# Designing a nanobody against a Nocardia DUF6879 family protein

Target, the DUF6879 family protein: MKILQADEFLGLFEQCKESAFHIEVRDAYAVPDESEPFRRFLRNEEDDYEWFRDWLNIVNALGKRGAIMTRVRVVTEPHSDYHRWLLKTTKLNAEAGEDIRYLSRQMVDASKVPSDDWWIFDNHQVVFNLVDNEGRPAGGAATTDIQIVEHCRRVREQLWEMAIPYPEYFRSSAEGTDRP

Starting nanobody (VHH): EVQLVESGGGLVQPGGSLRLSCAASGRTGSIFPMAWFRQAPGQEREFVAGINVLSGSTLYADSVRGRFTNSRDNSKNTLYLQMNSLRAEDTAVYYCAAGLWNPDRGIFSARLMNYWGQGTLVTVSS

Computed backbone of the complex, before any changes:
């Protein structure tokens, strides 16, 4: 596996031609609890989402090239404050062109949930989102190893089928309020 | 490893200006968010200003928006904080921080920062 520099990993989104898929399995709610956007959410304050625009621009550009971005988020219920905030901000991801699905951890056999977050780019390259012992980001590890890629593709297929599209999941949860 | 060194702190009167610098060295290619935090005596560390080092996009805490400007010299791996219209409540130790790879989060949190400088003291005294 190759440890990617930040520009190399970001460059994979620019190079993506057909598809990018992300699986998120971490309950990382404690990590962002000091961030200003999260604090605004907790105080019911307005947010212009300026902090999110770089990512939303990447998503939009990928969709304009005809590529498809998909995501599964495995979440623990009942939702933490972090997950409540995430559910609210997911509307922006979806509007930018991501096809996002949510999967409740209680609805899936734990043995089928990966231990790490990862991306699959164009069905042939996997990048693991590394974390340190304290749960902080520790870079990305890229591989094209056929056995690893085929395994991740099978996991994607299984979890995607079980996961619920964001609009439906959001409406059925306690967090299903839209802003007028 | 990444090393961060702040400079430019000092004593200034209310309404004055200071420019802080943060020089990054080492394996800086994995750095994505860089930010300034500050800590007044007896207070928790708080976010001041952040920058996405690849796009140049910036974010500010409400308490400093319009007074502080965050910028980066790409050729020198140096982050700057221009602080104008300084107030007594801006008195603190200012820390430069950097985090690793997190492009789809866009969030500046102290717990996400892997590397920290030693800090530089800014005193705003009337």
């Amino acid at each position: 596996m190759k440890i990617l520099q930040a520009d190399e990993f970001l460059g994979l989104f620019e190079q993506c031609k057909e598809s990018a898929f992300h699986i998120e399995v971490r309950d990382a709610y404690a990590v962002p609890d000091e961030s200003e956007p999260f604090r605004r959410f907790l105080r019911n304050e307005e947010d212009d989402y300026e902090w999110f625009r770089d990512w939303l621009n990447i998503v939009n550009a990928l969709g304009k090239r005809g590529a498809i971005m998909t995501r599964v988020r495995v979440v623990t219920e009942p939702h933490s404050d972090y997950h409540r905030w995430l559910l609210k901000t997911t509307k922006l991801n979806a509007e930018a062109g991501e096809d996002i699905r949510y999967l409740s951890r209680q609805m899936v056999d734990a043995s089928k949930v990966p231990s790490d977050d990862w991306w699959i780019f164009d069905n042939h390259q996997v990048v693991f989102n590394l974390v340190d012992n304290e749960g902080r980001p520790a870079g990305g590890a890229a591989t094209t190893d056929i056995q690893i890629v085929e395994h991740c593709r099978r996991v994607r297929e299984q979890l995607w089928e079980m996961a619920i599209p964001y609009p439906e999941y959001f409406r059925s949860s306690a967090e299903g309020t839209d802003r007028p | 490893e990444v090393q961060l060194v702040e400079s430019g702190g000092g004593l200034v009167q209310p309404g004055g200006s200071l420019r802080l610098s943060c020089a990054a060295s080492g394996r800086t290619g994995s750095i994505f968010p860089m930010a300034w935090f500050r800590q007044a005596p007896g207070q928790e560390r708080e976010f001041v200003a952040g920058i996405n080092v690849l796009s140049g996009s910036t974010l500010y805490a409400d308490s400093v928006r319009g007074r502080f400007t965050n910028s980066r010299d790409n050729s020198k791996n140096t982050l700057y904080l221009q602080m104008n219209s300084l107030r007594a409540e801006d008195t603190a130790v200012y820390y430069c921080a950097a985090g690793l790879w997190n492009p789809d989060r866009g969030i500046f949190s102290a717990r996400l920062m892997n590397y920290w400088g030693q800090g530089t003291l800014v005193t705003v005294s009337s």

The site included a hydrophobic helix face (target A6, F9, L10, F13), a helical stretch bearing W51, D54 and W55, the charged strand residues E24, R71 and R73, and loops around V31 and P137. Numbering is sequential along each chain, not by an antibody scheme.

All structures and outcomes here came from computation, not experiment. Each trial mutated the best nanobody so far, called the reference, and only improvements were carried forward.

## Trial 1: N114Y

In CDR3, N114 hydrogen-bonded to the backbone of target P137. With tyrosine there, the modelled interface deteriorated sharply. Y114 kept that bond, added one to target D132 and lay against R136, P137 and A138, so the contacts did not explain the loss.

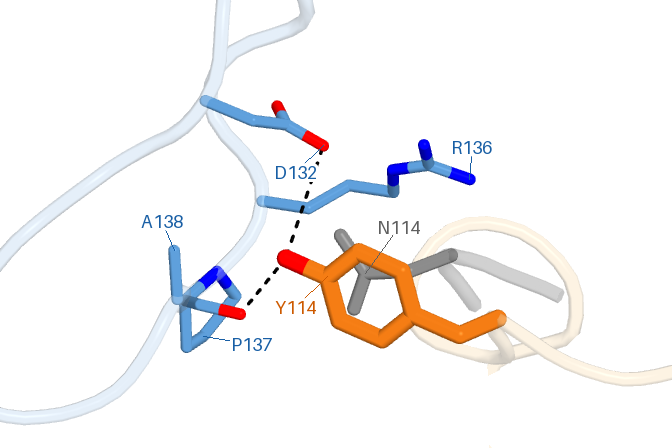
N114Y beside target D132, R136, P137 and A138, with the old side chain gray, the new one orange and target residues blue. In every panel, a dashed line is a polar contact in that particular model; the discussion ignores those that don't recur across predictions.

## Trial 2: L112Y

L112, also in CDR3, rested on target V31. Tyrosine was predicted to be harmless but no better. Its ring met target A30 and P137 instead, apparently an even trade of nonpolar contacts.

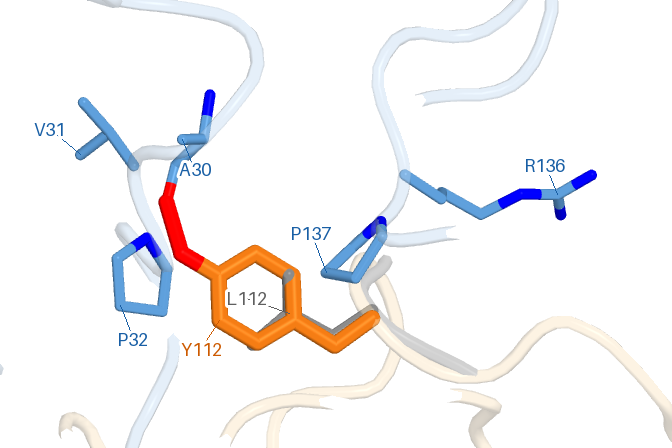
L112Y near target A30, V31 and P137.

## Trial 3: L54E

CDR2's L54 covered target A6 and L10. Glutamate was predicted to weaken binding. E54 retained only the L10 contact, and its charge probably suited this hydrophobic patch poorly.

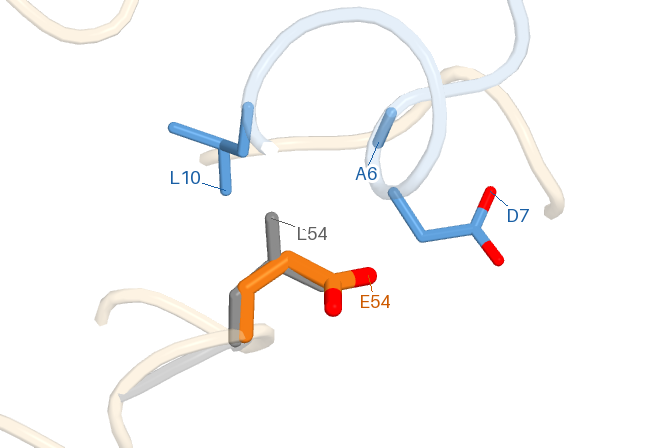
L54E with target A6, D7 and L10.

## Trial 4: S30H and D104I

The backbone of CDR1's S30 hydrogen-bonded to target Q5. CDR3's D104 touched target W55 and formed a salt bridge with R71, close to the acidic E24. Mutating both left the modelled interface about as good as before.

H30 contacted target I3 and Q5 and bonded to the L4 backbone, while I104 met target W119. These contacts, with less charge repulsion, may have offset the lost salt bridge.

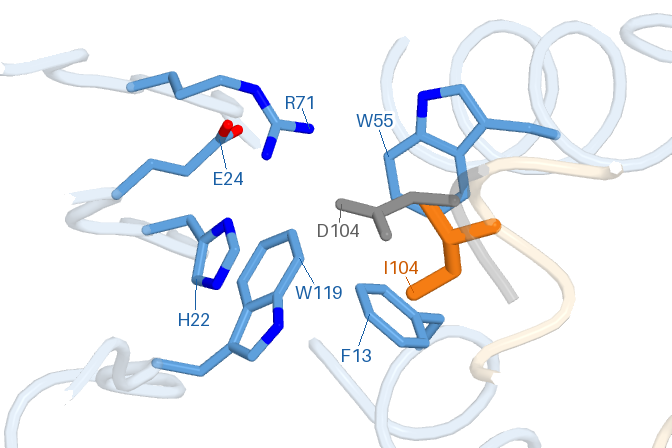
D104I among target E24, W55, R71 and W119.

## Trial 5: M113D

M113 in CDR3 only grazed target R136. Aspartate was predicted to be very harmful, and the nanobody could no longer be placed reliably. Methionine may have supported the loop's own shape.

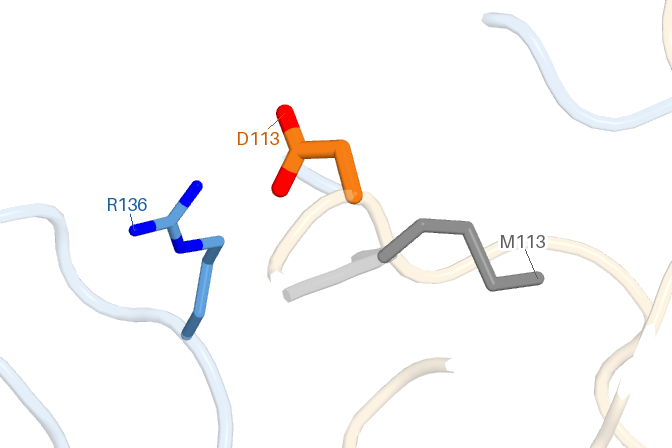
M113D, laid onto the earlier design's pose, beside target R136.

## Trial 6: S55G and P103I

CDR2's S55 hydrogen-bonded to target D54, and CDR3's P103 brushed target L10 and W55. With both mutations, the modelled interface deteriorated. G55 bonded to D54 through its backbone and I103 leaned on W55, but binder L54 left target L10. Despite new contacts elsewhere, adding glycine and removing proline may have loosened the loops.

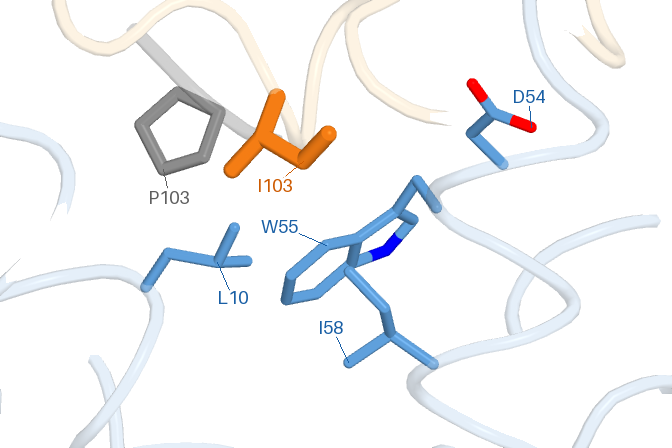
P103I near target L10, D54 and W55.

## Trial 7: L54V and R111Y

Binder L54 sat on target A6 and L10, and CDR3's R111 on target V31 and E34. The pair of mutations was predicted to be neutral. Y111 lay along target Y29, A30 and V31. Unlike glutamate, V54 kept both of leucine's partners, consistent with a preference for nonpolar side chains.

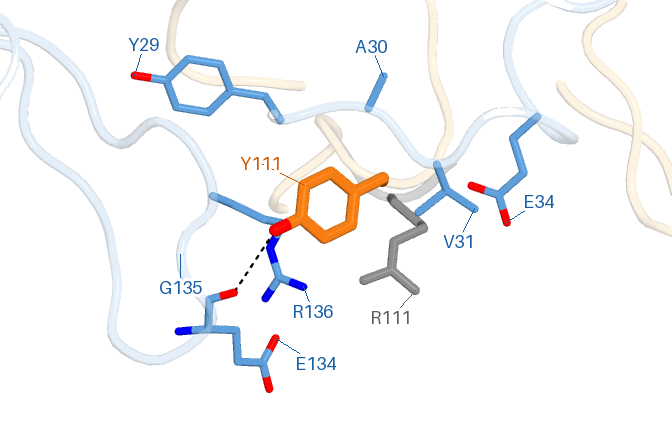
R111Y alongside target Y29, A30, V31 and E34.

## Trial 8: S30L and I107L

Binder S30 made its backbone bond to target Q5, while CDR3's I107 touched target P32, S35, W51 and W85. With two leucines, the modelled interface improved, and this design became the reference.

L30 rested against Q5, and L107 exchanged target P32 for P37. Two like-charge pairings also disappeared: framework D62 with target E36, and framework R65 with target R40. Better fit or reduced repulsion could have helped, but neither mutation was tested alone.

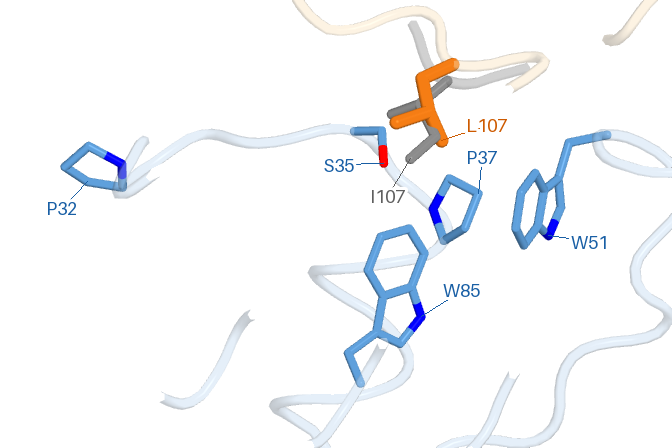
I107L among target P32, S35, P37, W51 and W85.

## Trial 9: D104G and R105S

Binder D104 bridged to target R71 near E24, and binder R105 lay near the like-charged target R73. Removing both charges was predicted to be harmless, without benefit. G104 skimmed target F52 and W55, and S105 had no lasting partner. Lost attraction and relieved repulsion may have cancelled.

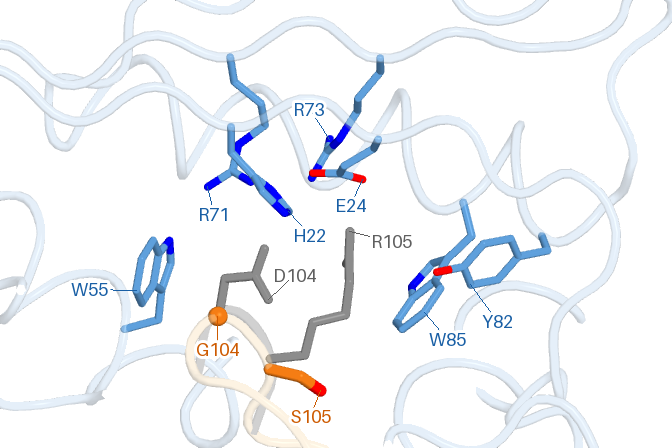
D104G and R105S with target E24, W55, R71 and R73.

## Trial 10: L30G and S109K

Binder L30 contacted target Q5, and CDR3's S109 contacted target S35. These mutations were predicted to weaken binding greatly, leaving no dependable placement. Lysine may have been too bulky, or glycine too flexible.

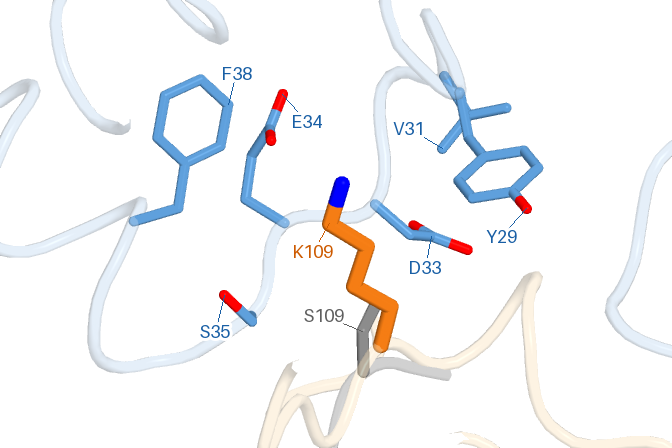
S109K near target V31, E34 and S35.

## Trial 11: L59P and F108L

CDR2's L59 lay against target E50 and W51, whereas CDR3's F108 had no consistent target partner. After both were mutated, the modelled interface deteriorated badly. P59 lost both contacts, and L108 only grazed target E34. Proline, lacking a backbone NH, may have disturbed the nanobody's local fold.

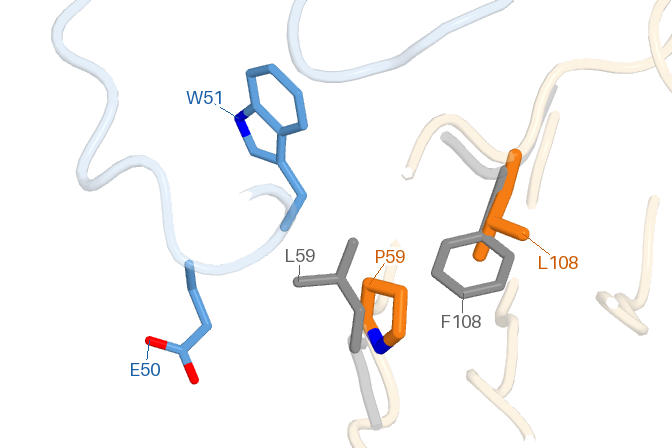
L59P and F108L with target E50 and W51.

## Trial 12: L30I and L59P

Binder L30 touched target Q5, and L59 touched target E50 and W51. This combination was predicted to be very harmful. I30 scarcely reached the target, P59 again lost its partners, and a salt bridge from framework R65 to target E50 broke. The shared proline was the likely culprit in both trials, though it was never isolated.

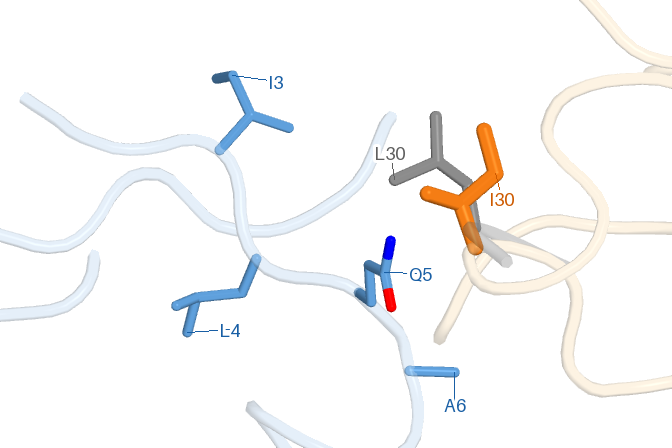
L30I beside target Q5 and A6.

## Trial 13: L30S and L100A

Binder L30, on target Q5, returned to serine, while CDR3's L100, on target A138, became alanine. Predicted binding weakened greatly. S30 made only glancing contact, while A100 still reached A138. Shrinking both side chains probably buried less nonpolar surface.

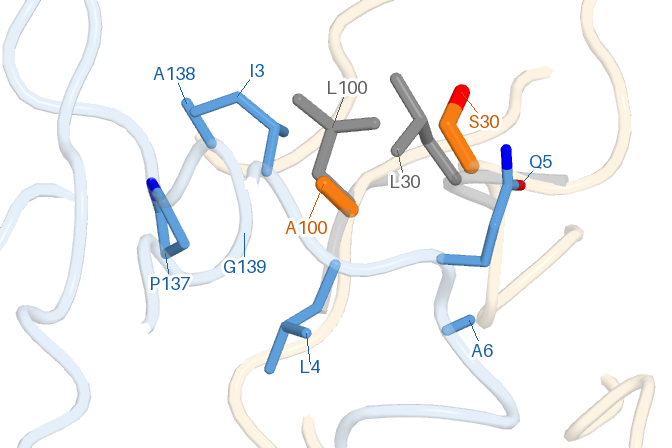
L100A and L30S with target Q5, A6, P137 and A138.

## Trial 14: G29D and N52P

CDR1's G29 shared a backbone-to-backbone hydrogen bond with target A6, and CDR2's N52 bonded to target D54. With both replaced, the modelled interface deteriorated severely, and no trustworthy arrangement emerged. Proline cannot donate asparagine's hydrogen bond, and aspartate may not have fitted where glycine did.

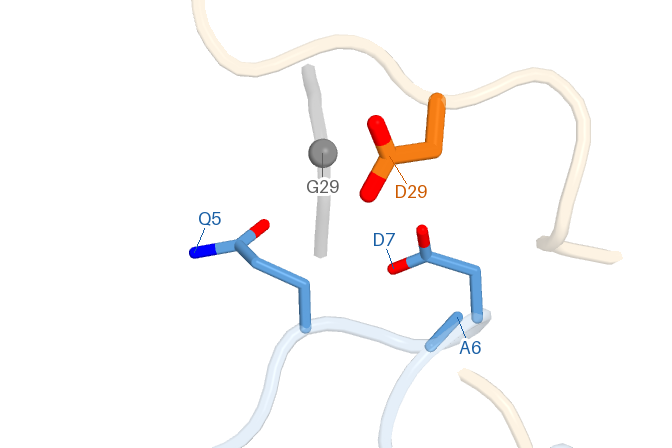
G29D beside target Q5, A6 and D7.

## Trial 15: L112D

In this reference, binder L112 only brushed target R136 and P137. Aspartate left predicted binding about unchanged. D112 rested on P137. Tolerance of both tyrosine and aspartate suggested a partly exposed position at the rim.

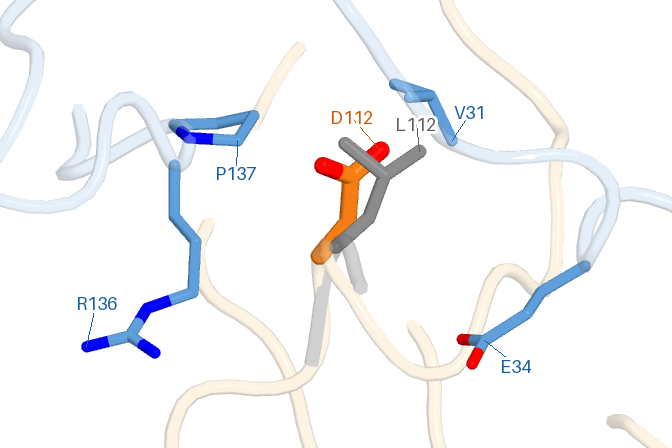
L112D near target V31, R136 and P137.

## Trial 16: G106P

CDR3's G106 made faint contact with target W51. Proline was predicted to be helpful and was kept in the new reference. P106 nestled against target W51 and F52, and binder F32 gained contact with target F9. The ring probably supplied nonpolar surface to the aromatics while stiffening the loop.

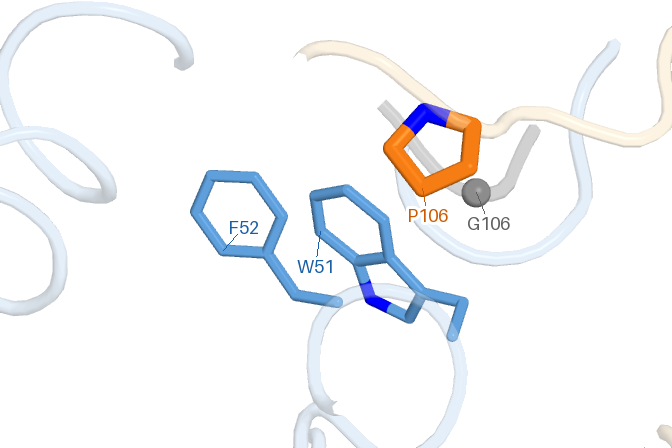
G106P with target W51 and F52.

## Trial 17: L59R and L100F

Binder L59 touched target E50 and W51, and L100 touched target A138. Together, the mutations were predicted to be harmful. F100 spread over target P137, A138 and G139, but R59 kept only W51. Binder R65 lost its salt bridge to target E50, and binder F32 left target F9. The larger side chains may have shifted the nanobody.

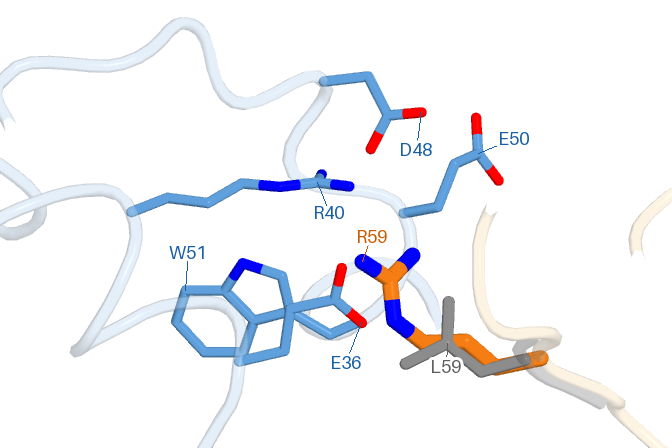
L59R near target R40, E50 and W51.

## The final design and what the target wants

The best design carried S30L, G106P and I107L. Its interface was confidently modelled and predicted to be far better than the starting one.

Final nanobody: EVQLVESGGGLVQPGGSLRLSCAASGRTGLIFPMAWFRQAPGQEREFVAGINVLSGSTLYADSVRGRFTNSRDNSKNTLYLQMNSLRAEDTAVYYCAAGLWNPDRPLFSARLMNYWGQGTLVTVSS

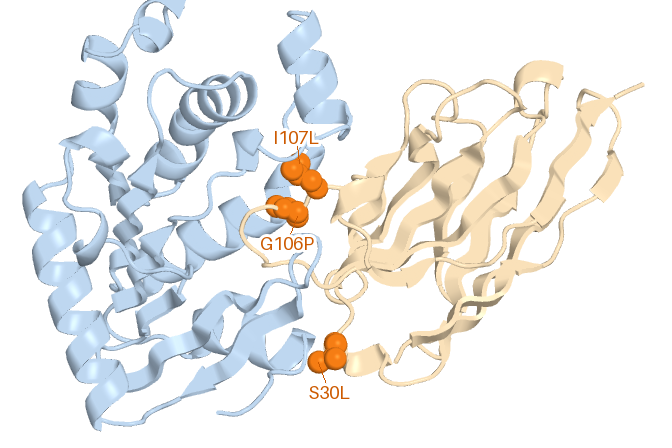
The final complex, with the target pale blue, the nanobody pale orange and side chains that differ from the start as orange spheres.

The predictions favored nonpolar side chains against the target's aromatics: binder P106 on W51 and F52, L107 on W51 and W85, and L59 on W51. Binder F32, L54 and P103 covered the target helix around A6 to F13, with leucine or valine preferred to glutamate at 54. Leucines at binder 30 and 100 were also favored, though only paired mutations tested them.

Polar contacts completed the model. Binder G29 bonded to target A6; binder N52, S55 and S57 to target D54; and binder N114 to target D132 and P137. Framework D62 and R65 paired with target R40 and E50.

Binder positions 104, 105, 111 and 112 tolerated the changes tried. The predictions argued against aspartate at 113 and tyrosine at 114 and, less certainly, against proline at 52 or 59, aspartate at 29 and lysine at 109.